What a binder needs at the acidic, strand-edged face of SecB

A glutamate sits directly beside a second glutamate on a helix, and two aspartates in a row lie close by: this acidic corner is the most distinctive feature of the site. It belongs to the protein-export protein SecB from a Rhodospirillaceae bacterium, a chaperone that helps keep proteins unfolded for export. Every structure here is modelled, and each outcome is a computed change in binding, not one measured at the bench.

Target sequence: MAADDNGSGIEADDTPPLIVKAQYIKDLSFEIPGAPEIFRRLNAEPEIEVEINVQPDDLGDGEFEVVLLVEVRATVDDETAFVAELKYAGLFELNSSIPEEYIGSILLVECPRILFPFARNIIASATSESGMPPLMLQPIDFNAIVQAQMLQGAGTA

Starting binder sequence: GFESWAEALRALFELRRILRRAYRETSDPEERADLEALLRFHREVMLKFMRPRIIIIAEGGEIRMKVSYELSDEARRKLEELRRRVEEFLRRRQ

Structure prediction before any mutation:
Amino acid sequence: MAADDNGSGIEADDTPPLIVKAQYIKDLSFEIPGAPEIFRRLNAEPEIEVEINVQPDDLGDGEFEVVLLVEVRATVDDETAFVAELKYAGLFELNSSIPEEYIGSILLVECPRILFPFARNIIASATSESGMPPLMLQPIDFNAIVQAQMLQGAGTA
Amino acid sequence: GFESWAEALRALFELRRILRRAYRETSDPEERADLEALLRFHREVMLKFMRPRIIIIAEGGEIRMKVSYELSDEARRKLEELRRRVEEFLRRRQ
Repeated sequence: MAADDNGSGIEADDTPPLIVKAQYIKDLSFEIPGAPEIFRRLNAEPEIEVEINVQPDDLGDGEFEVVLLVEVRATVDDETAFVAELKYAGLFELNSSIPEEYIGSILLVECPRILFPFARNIIASATSESGMPPLMLQPIDFNAIVQAQMLQGAGTA
Repeated sequence: GFESWAEALRALFELRRILRRAYRETSDPEERADLEALLRFHREVMLKFMRPRIIIIAEGGEIRMKVSYELSDEARRKLEELRRRVEEFLRRRQ
């Protein structure tokens, strides 16, 4: 057996740099304003618009809240089929050894990446249980999003 | 003011470098406490700029994604306040 193939053992028991202390729904709403009549028109594919906002907040003492605000609007022939709103959040603790310049990327890349699969499942479940086809959000590359924006603004980094 | 999000973000990075350099150089406990307060305020302002808005539209089997950041009037005003406080700190440091 090639023992070096397990070469990640150097810091196996070290305190992790990011701890997820809690994950929670701050708000969830789902509405079908045109029910029951709208169900007679669902044989056409609706247009889906999803807006996602990532909102980090510093709570002090190395703790941060990151909120994913997910807003969904589905329309058929300019009529609203359903509307959903989810505020899904996590309480995170960042190790004090993390350099200040990396905190922003952790909050905008790692934290949303942890939260997003849960938010996706919540939205899919809400749409499915409402009588609508389940809406599965596509994966989002948060690292690419942050890297593109940081390059625009970080003339000295 | 600042005309664009990118310009504002560059200013934030420059202010951070200035504050961190001063923090490394200081041995005065009162100056260190002032710098810690400025660094906390800097982080608060930075987080108001680091709020991506992601729009995804699915229509006719096609998916489009748009990402933007907004420079709000509140964020702009806080950046100006931060800049002023850092300039005042530097002036008093002389």

The glutamate pair is Glu100 and Glu101, and the aspartates are Asp57 and Asp58. Next to them runs an exposed target strand, roughly Glu47 to Gln55, and beyond it lies a greasy patch that includes Leu108, Ile145 and Val146. The starting binder, a small protein of two helices and two strands, lays its first strand (Pro52 to Glu59) along the target strand, where backbone hydrogen bonds join the two. Its helices reach towards the acidic corner. Each step below changes the current lead, meaning the best design so far, and is judged against it.

Q: Step 1 is the mutation Glu44Lys, on the binder's second helix. How does the modelled interaction respond?

A: It gets stronger, and Lys44 joins the current lead. Glu44 has no steady contact with the target, while Lys44 rests against the target's Asp58. A likely reason is charge: a positive side chain suits an acidic neighbour better than a negative one does.

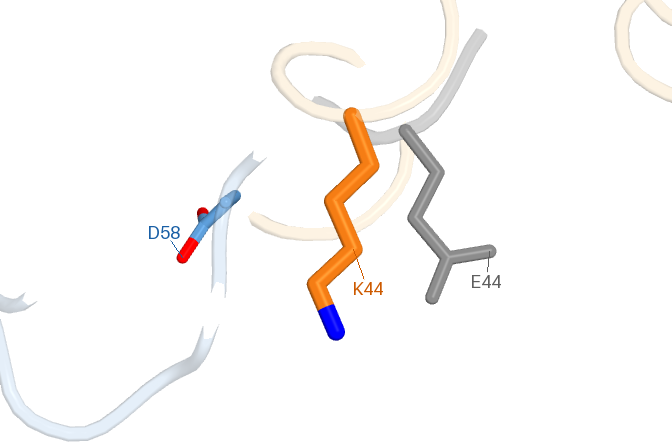
Glu44Lys, with the old side chain in gray, the new one in orange and the target's Asp58 in blue. Here and below, any dashes link polar atoms that lie close in one sampled model; the discussion ignores those that don't recur across predictions.

Q: Step 2 combines Arg51Lys, in the loop after the second helix, with Ile56Trp and Ile57Asn, both on the first strand. What do the three do together?

A: The modelled interaction gets much weaker, and the current lead stays as it is. Before the change, Arg51 makes a side-chain hydrogen bond to the backbone of the target's Pro56 and a salt bridge with Asp57. Ile56 pairs backbone to backbone with the target's Val50 and touches Ile140, and Ile57 lightly meets Glu47, Ile48 and Glu49. Afterwards the model cannot place the binder reliably, so there are no new contacts to read. The large change in size from Ile to Trp may contribute, but nothing here separates the three mutations.

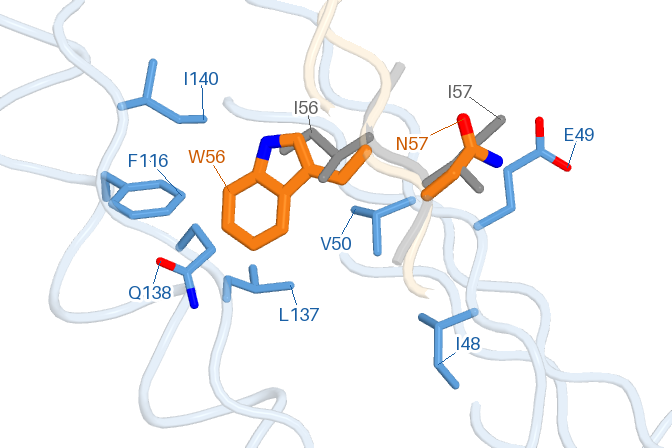
Ile56Trp and Ile57Asn, with the target's Ile48, Glu49, Val50, Phe116, Leu137, Gln138 and Ile140.

Q: Step 3 is Met50Leu, in the same loop. Does swapping one greasy side chain for another matter?

A: Hardly: the modelled interaction holds steady, and Met50 stays in the current lead. Met50 touches the target's Leu108 and Gln149, and Leu50 keeps only Leu108. Both side chains are nonpolar, which probably explains why they serve about equally well against a leucine.

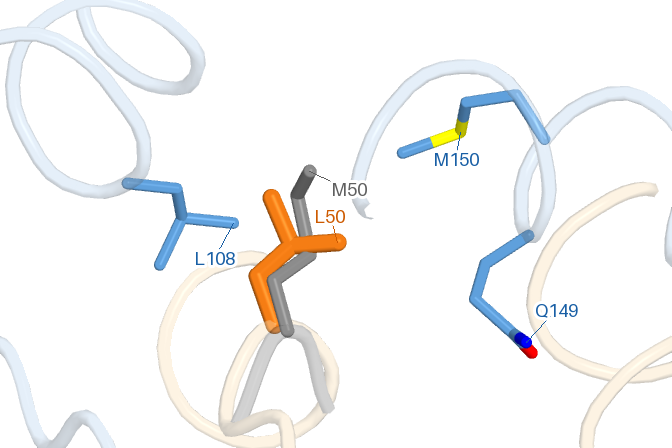
Met50Leu, with the target's Leu108, Gln149 and Met150.

Q: Step 4 makes four mutations: Phe13Thr on the first helix, Arg43Tyr and Lys48Arg on the second, and Ile57Met on the first strand. Where does that leave the design?

A: Much weaker in its modelled interaction, so none of the four is kept. Arg43 starts with salt bridges to the target's Asp58 and Glu100, and also lies against Phe64 and Ile103. Phe13 and Ile57 make only light contacts, and Lys48 makes no steady one. The new pose is too uncertain to interpret. Losing the positive charge at position 43 is a plausible part of the cost, though the other three mutations cannot be cleared.

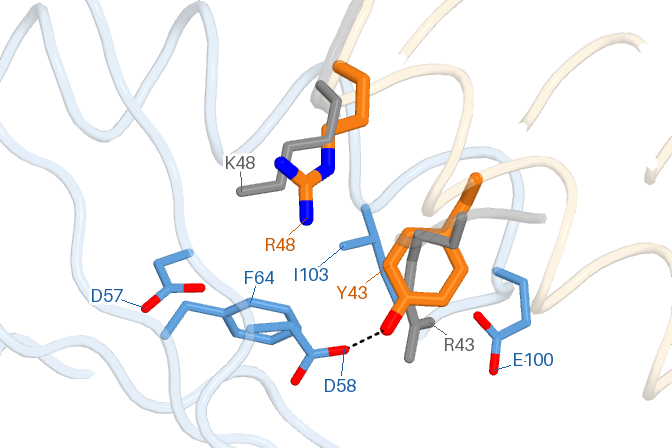
Arg43Tyr and Lys48Arg, with the target's Asp57, Asp58, Phe64, Glu100 and Ile103.

Q: Step 5 brings Arg43Pro and Phe49Tyr on the second helix, Ile54Thr on the first strand and Val67Leu on the second strand. What follows?

A: The modelled interaction again gets much weaker, and the current lead is unchanged. Arg43 loses the same salt bridges as before. Ile54 had paired backbone to backbone with the target's Ile52 while its side chain met Ile140 and Ile145, and Val67 had also met Ile145. No dependable contacts replace them. Proline tends to disrupt helices, so Arg43Pro is a reasonable suspect, but the step does not isolate it.

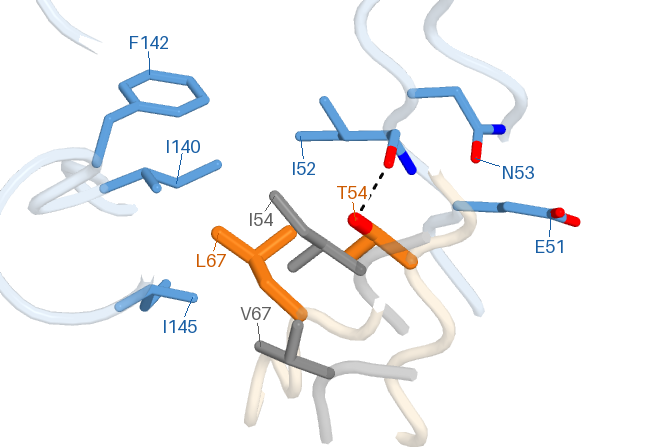
Ile54Thr and Val67Leu, with the target's Glu51, Ile52, Asn53, Ile140, Phe142 and Ile145.

Q: Step 6 is Tyr69Trp, on the second strand. What does trading one aromatic ring for a larger one do?

A: The modelled interaction gets stronger, and Trp69 enters the current lead. Tyr69 contacts only the target's Gln149, including by a hydrogen bond. Trp69 still lies against Gln149 and now also covers Leu108 and Val146. The larger aromatic surface probably suits this greasy patch better.

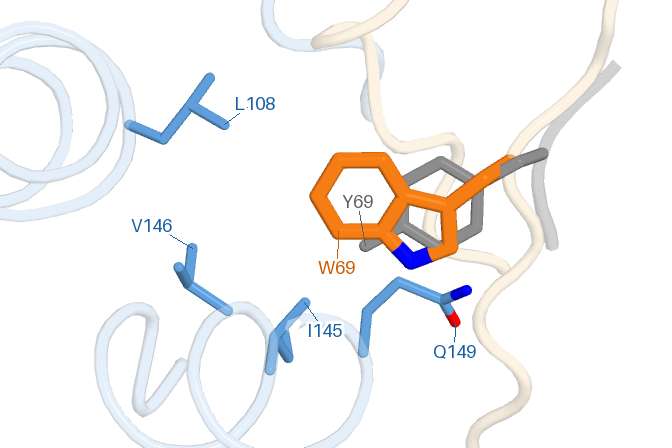
Tyr69Trp, with the target's Leu108, Ile145, Val146 and Gln149.

Q: Step 7 changes Arg20Met on the first helix, Lys48Tyr on the second, Arg51Lys in the loop and Pro52Lys at the start of the first strand. Can the interface absorb all this?

A: Not in the prediction: the modelled interaction gets much weaker, and all four are dropped. Arg20 had a salt bridge with the target's Glu101, Lys48 had one with Asp57, and Arg51 held both Asp57 and the backbone of Pro56. Pro52 had paired backbone to backbone with Val54 and rested on Leu108. The model gives no trustworthy replacement for any of these. Removing two positive charges that face acids probably hurts, though the shares of the four remain unknown.

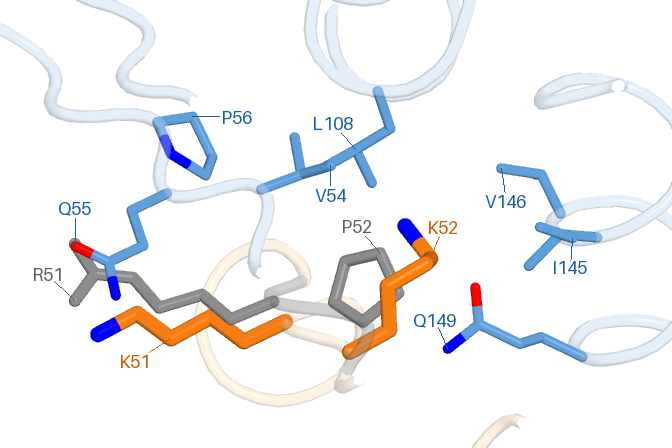
Pro52Lys and Arg51Lys, with the target's Val54, Gln55, Pro56, Leu108, Ile145, Val146 and Gln149.

Q: Step 8 is Ala58Leu, on the first strand. Is a bigger greasy side chain useful here?

A: It makes no real difference; the modelled interaction is level with the current lead, which keeps Ala58. The backbone hydrogen bond to the target's Ile48 survives, and Leu58 adds side-chain contact with that same residue. Elsewhere, Ile57 loses its contact with Glu49 while Trp69 gains one with Ile145. The backbone bond may matter more here than the side chain.

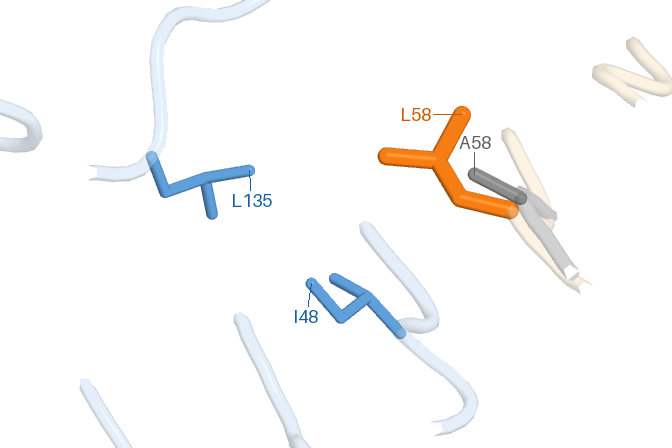
Ala58Leu, with the target's Ile48 and Leu135.

Q: Step 9 repeats Met50Leu and adds Ile55Val, Ala58Thr and Glu59Arg, all three on the first strand. What is the combined effect?

A: The modelled interaction gets stronger, and all four mutations are carried forward. Glu59 sits near the target's Glu47, negative beside negative, whereas Arg59 forms a salt bridge with it. Val55 keeps the contact with Glu51 and adds Glu49, Thr58 keeps the backbone bond to Ile48, and Leu50 keeps Leu108 but gives up Met150. The charge reversal at position 59 is the likeliest contributor, but it is not tested alone.

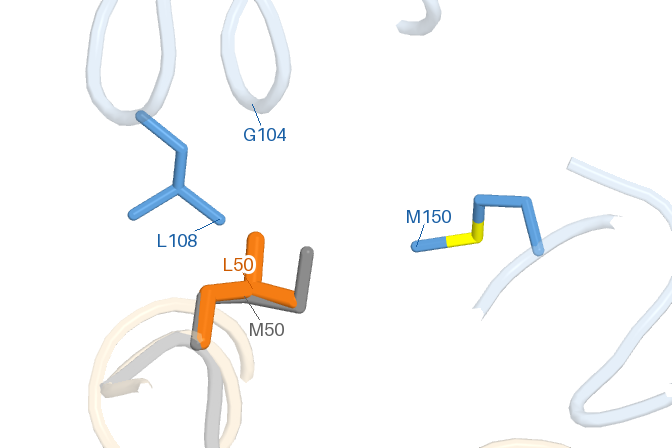
Met50Leu, with the target's Gly104, Leu108 and Met150.

Q: Step 10 makes Phe2Tyr near the binder's start, Leu9Met on the first helix and Ile63Thr on the second strand. Which way does the prediction move?

A: Towards a stronger modelled interaction, and all three join the current lead. The contacts do not explain why. Position 2 has no steady contact before or after, Met9 gives up Leu9's touch on the target's Ala154, and Thr63 gives up Ile63's touch on Gln138. Elsewhere, Trp69 gains Val146 while Ile54 loses Ile140.

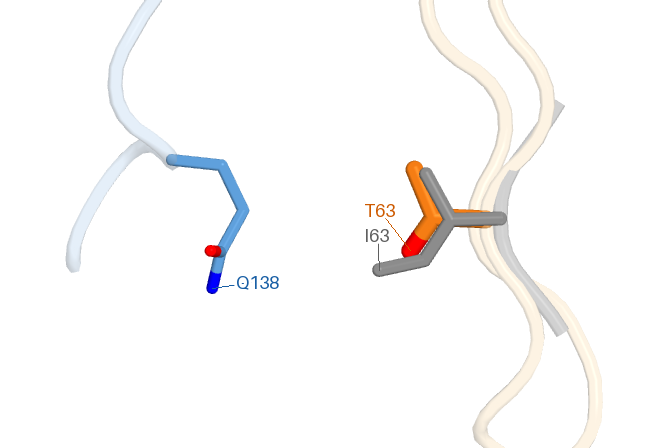
Ile63Thr, with the target's Gln138.

Q: Step 11 applies Trp5Phe on the first helix, Arg51Pro in the loop, Arg59Glu on the first strand and Trp69Tyr on the second. How does the design fare?

A: The modelled interaction gets much weaker, and the current lead stands. Pro51 touches the target's Pro56 and Leu108 but lacks Arg51's salt bridge with Asp57 and its hydrogen bond to the backbone of Pro56. Glu59 is back beside Glu47 without a salt bridge. Tyr69 keeps Gln149 but loses Leu108 and Val146, and Phe5 only grazes Gln149. Two lost positive charges facing acids are a fair partial explanation; the step cannot divide the blame.

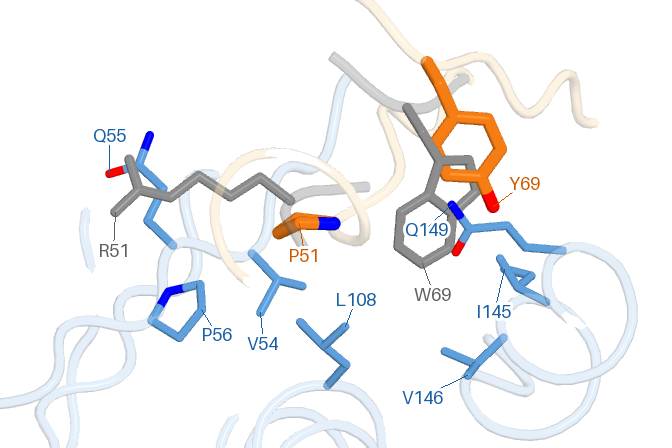
Arg51Pro and Trp69Tyr, with the target's Val54, Gln55, Pro56, Leu108, Ile145, Val146 and Gln149.

Q: Step 12 is Ala6Arg and Phe13Ala on the first helix, with Leu39Phe on the second. Does the interface notice?

A: Barely, as the modelled interaction stays about the same and the current lead is kept. Arg6 gains a side-chain hydrogen bond to the backbone of the target's Gln149 and rests on Gln152, where Ala6 had only brushed Thr156. Positions 13 and 39 have no steady contact either way. The contacts do not show why Arg6's gains bring no overall benefit.

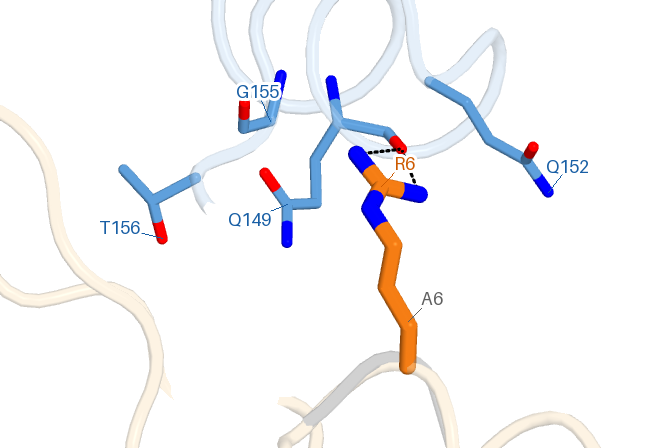
Ala6Arg, with the target's Gln149, Gln152, Gly155 and Thr156.

Q: Step 13 is Leu50Ile, back in the loop. Are these two side chains, equal in size and greasiness, interchangeable?

A: Apparently not: the modelled interaction gets weaker, and Leu50 remains. Both side chains rest on the target's Leu108, so the contacts do not account for the loss. The different branching of isoleucine may be responsible.

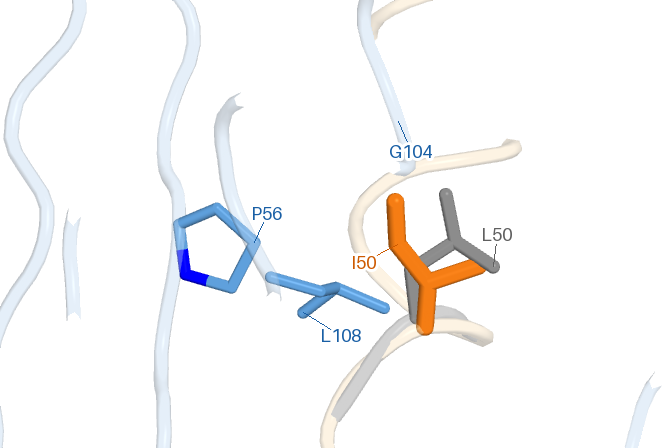
Leu50Ile, with the target's Pro56, Gly104 and Leu108.

Q: Step 14 is Arg10Ala, on the first helix. What happens when this long charged side chain is cut short?

A: Very little; the modelled interaction is unchanged, and the current lead keeps Arg10. Arg10 only brushes the target's Thr156, and Ala10 has no steady contact. With so little to lose, a flat result is unsurprising.

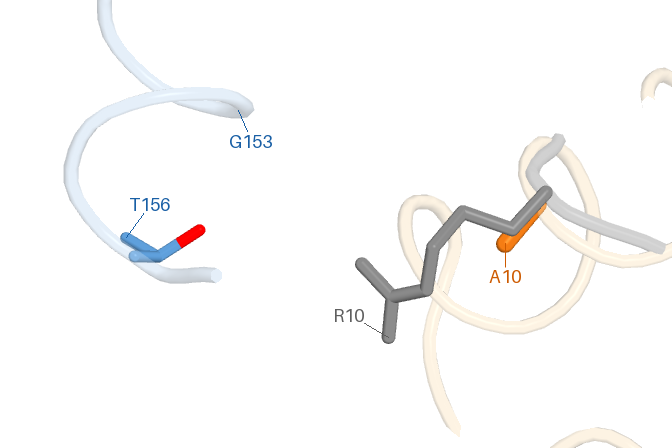
Arg10Ala, with the target's Gly153 and Thr156.

Q: Step 15 joins Phe13Ala and Glu14Arg on the first helix to Lys66Glu on the second strand. What is the result?

A: The modelled interaction is again about the same, and the current lead is not replaced. None of the three positions has a steady contact with the target before or after, which probably explains the indifference.

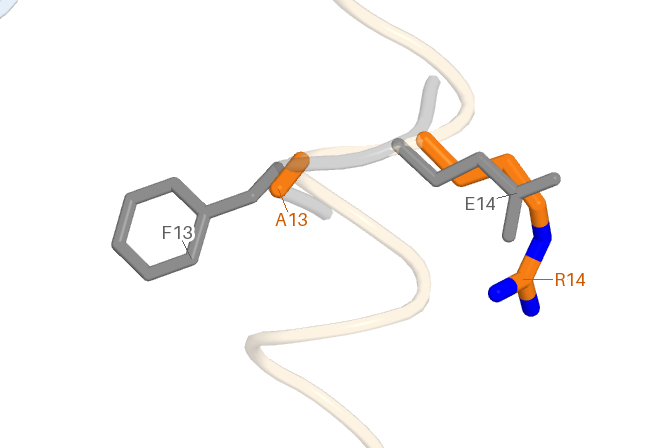
Phe13Ala and Glu14Arg, with no target residue close enough to be drawn.

The best design overall is therefore the lead set at step 10, and its modelled interaction is much stronger than that of the starting binder.

Final binder sequence: GYESWAEAMRALFELRRILRRAYRETSDPEERADLEALLRFHRKVMLKFLRPRIVIITRGGETRMKVSWELSDEARRKLEELRRRVEEFLRRRQ

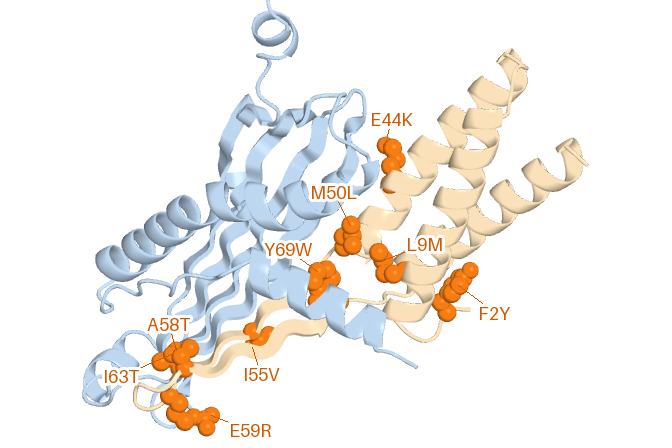
The whole final complex, with the target in pale blue, the binder in pale orange and the side chains that differ from the start as orange spheres.

What does this target want from a binder? The predictions favor positive side chains facing its acids. In the final model, Arg20 pairs with the target's Glu101, Arg43 with Asp58 and Glu100, Arg51 with Asp57, and Arg59 with Glu47, while Lys44 lies against Asp58. Only Lys44 is supported by a mutation tested alone. Replacements at 20, 43 and 51 appear only in combinations that fare much worse, and even lysine at 51 is never seen to succeed.

The predictions also favor a first strand that keeps its backbone pairing with the target strand, through Pro52, Ile54, Ile56 and position 58, where Ala, Leu and Thr all preserve the bond. Over the greasy patch, position 69 favors a broad aromatic, with Trp ahead of Tyr in a direct test. Position 50 favors Leu or Met over Ile.

What to avoid, on these predictions, is negative charge facing the target's acids, as at positions 44 and 59, and, more tentatively, proline at 43 or 51. Positions 10, 13, 14 and 66 matter little here, so they offer freedom rather than affinity.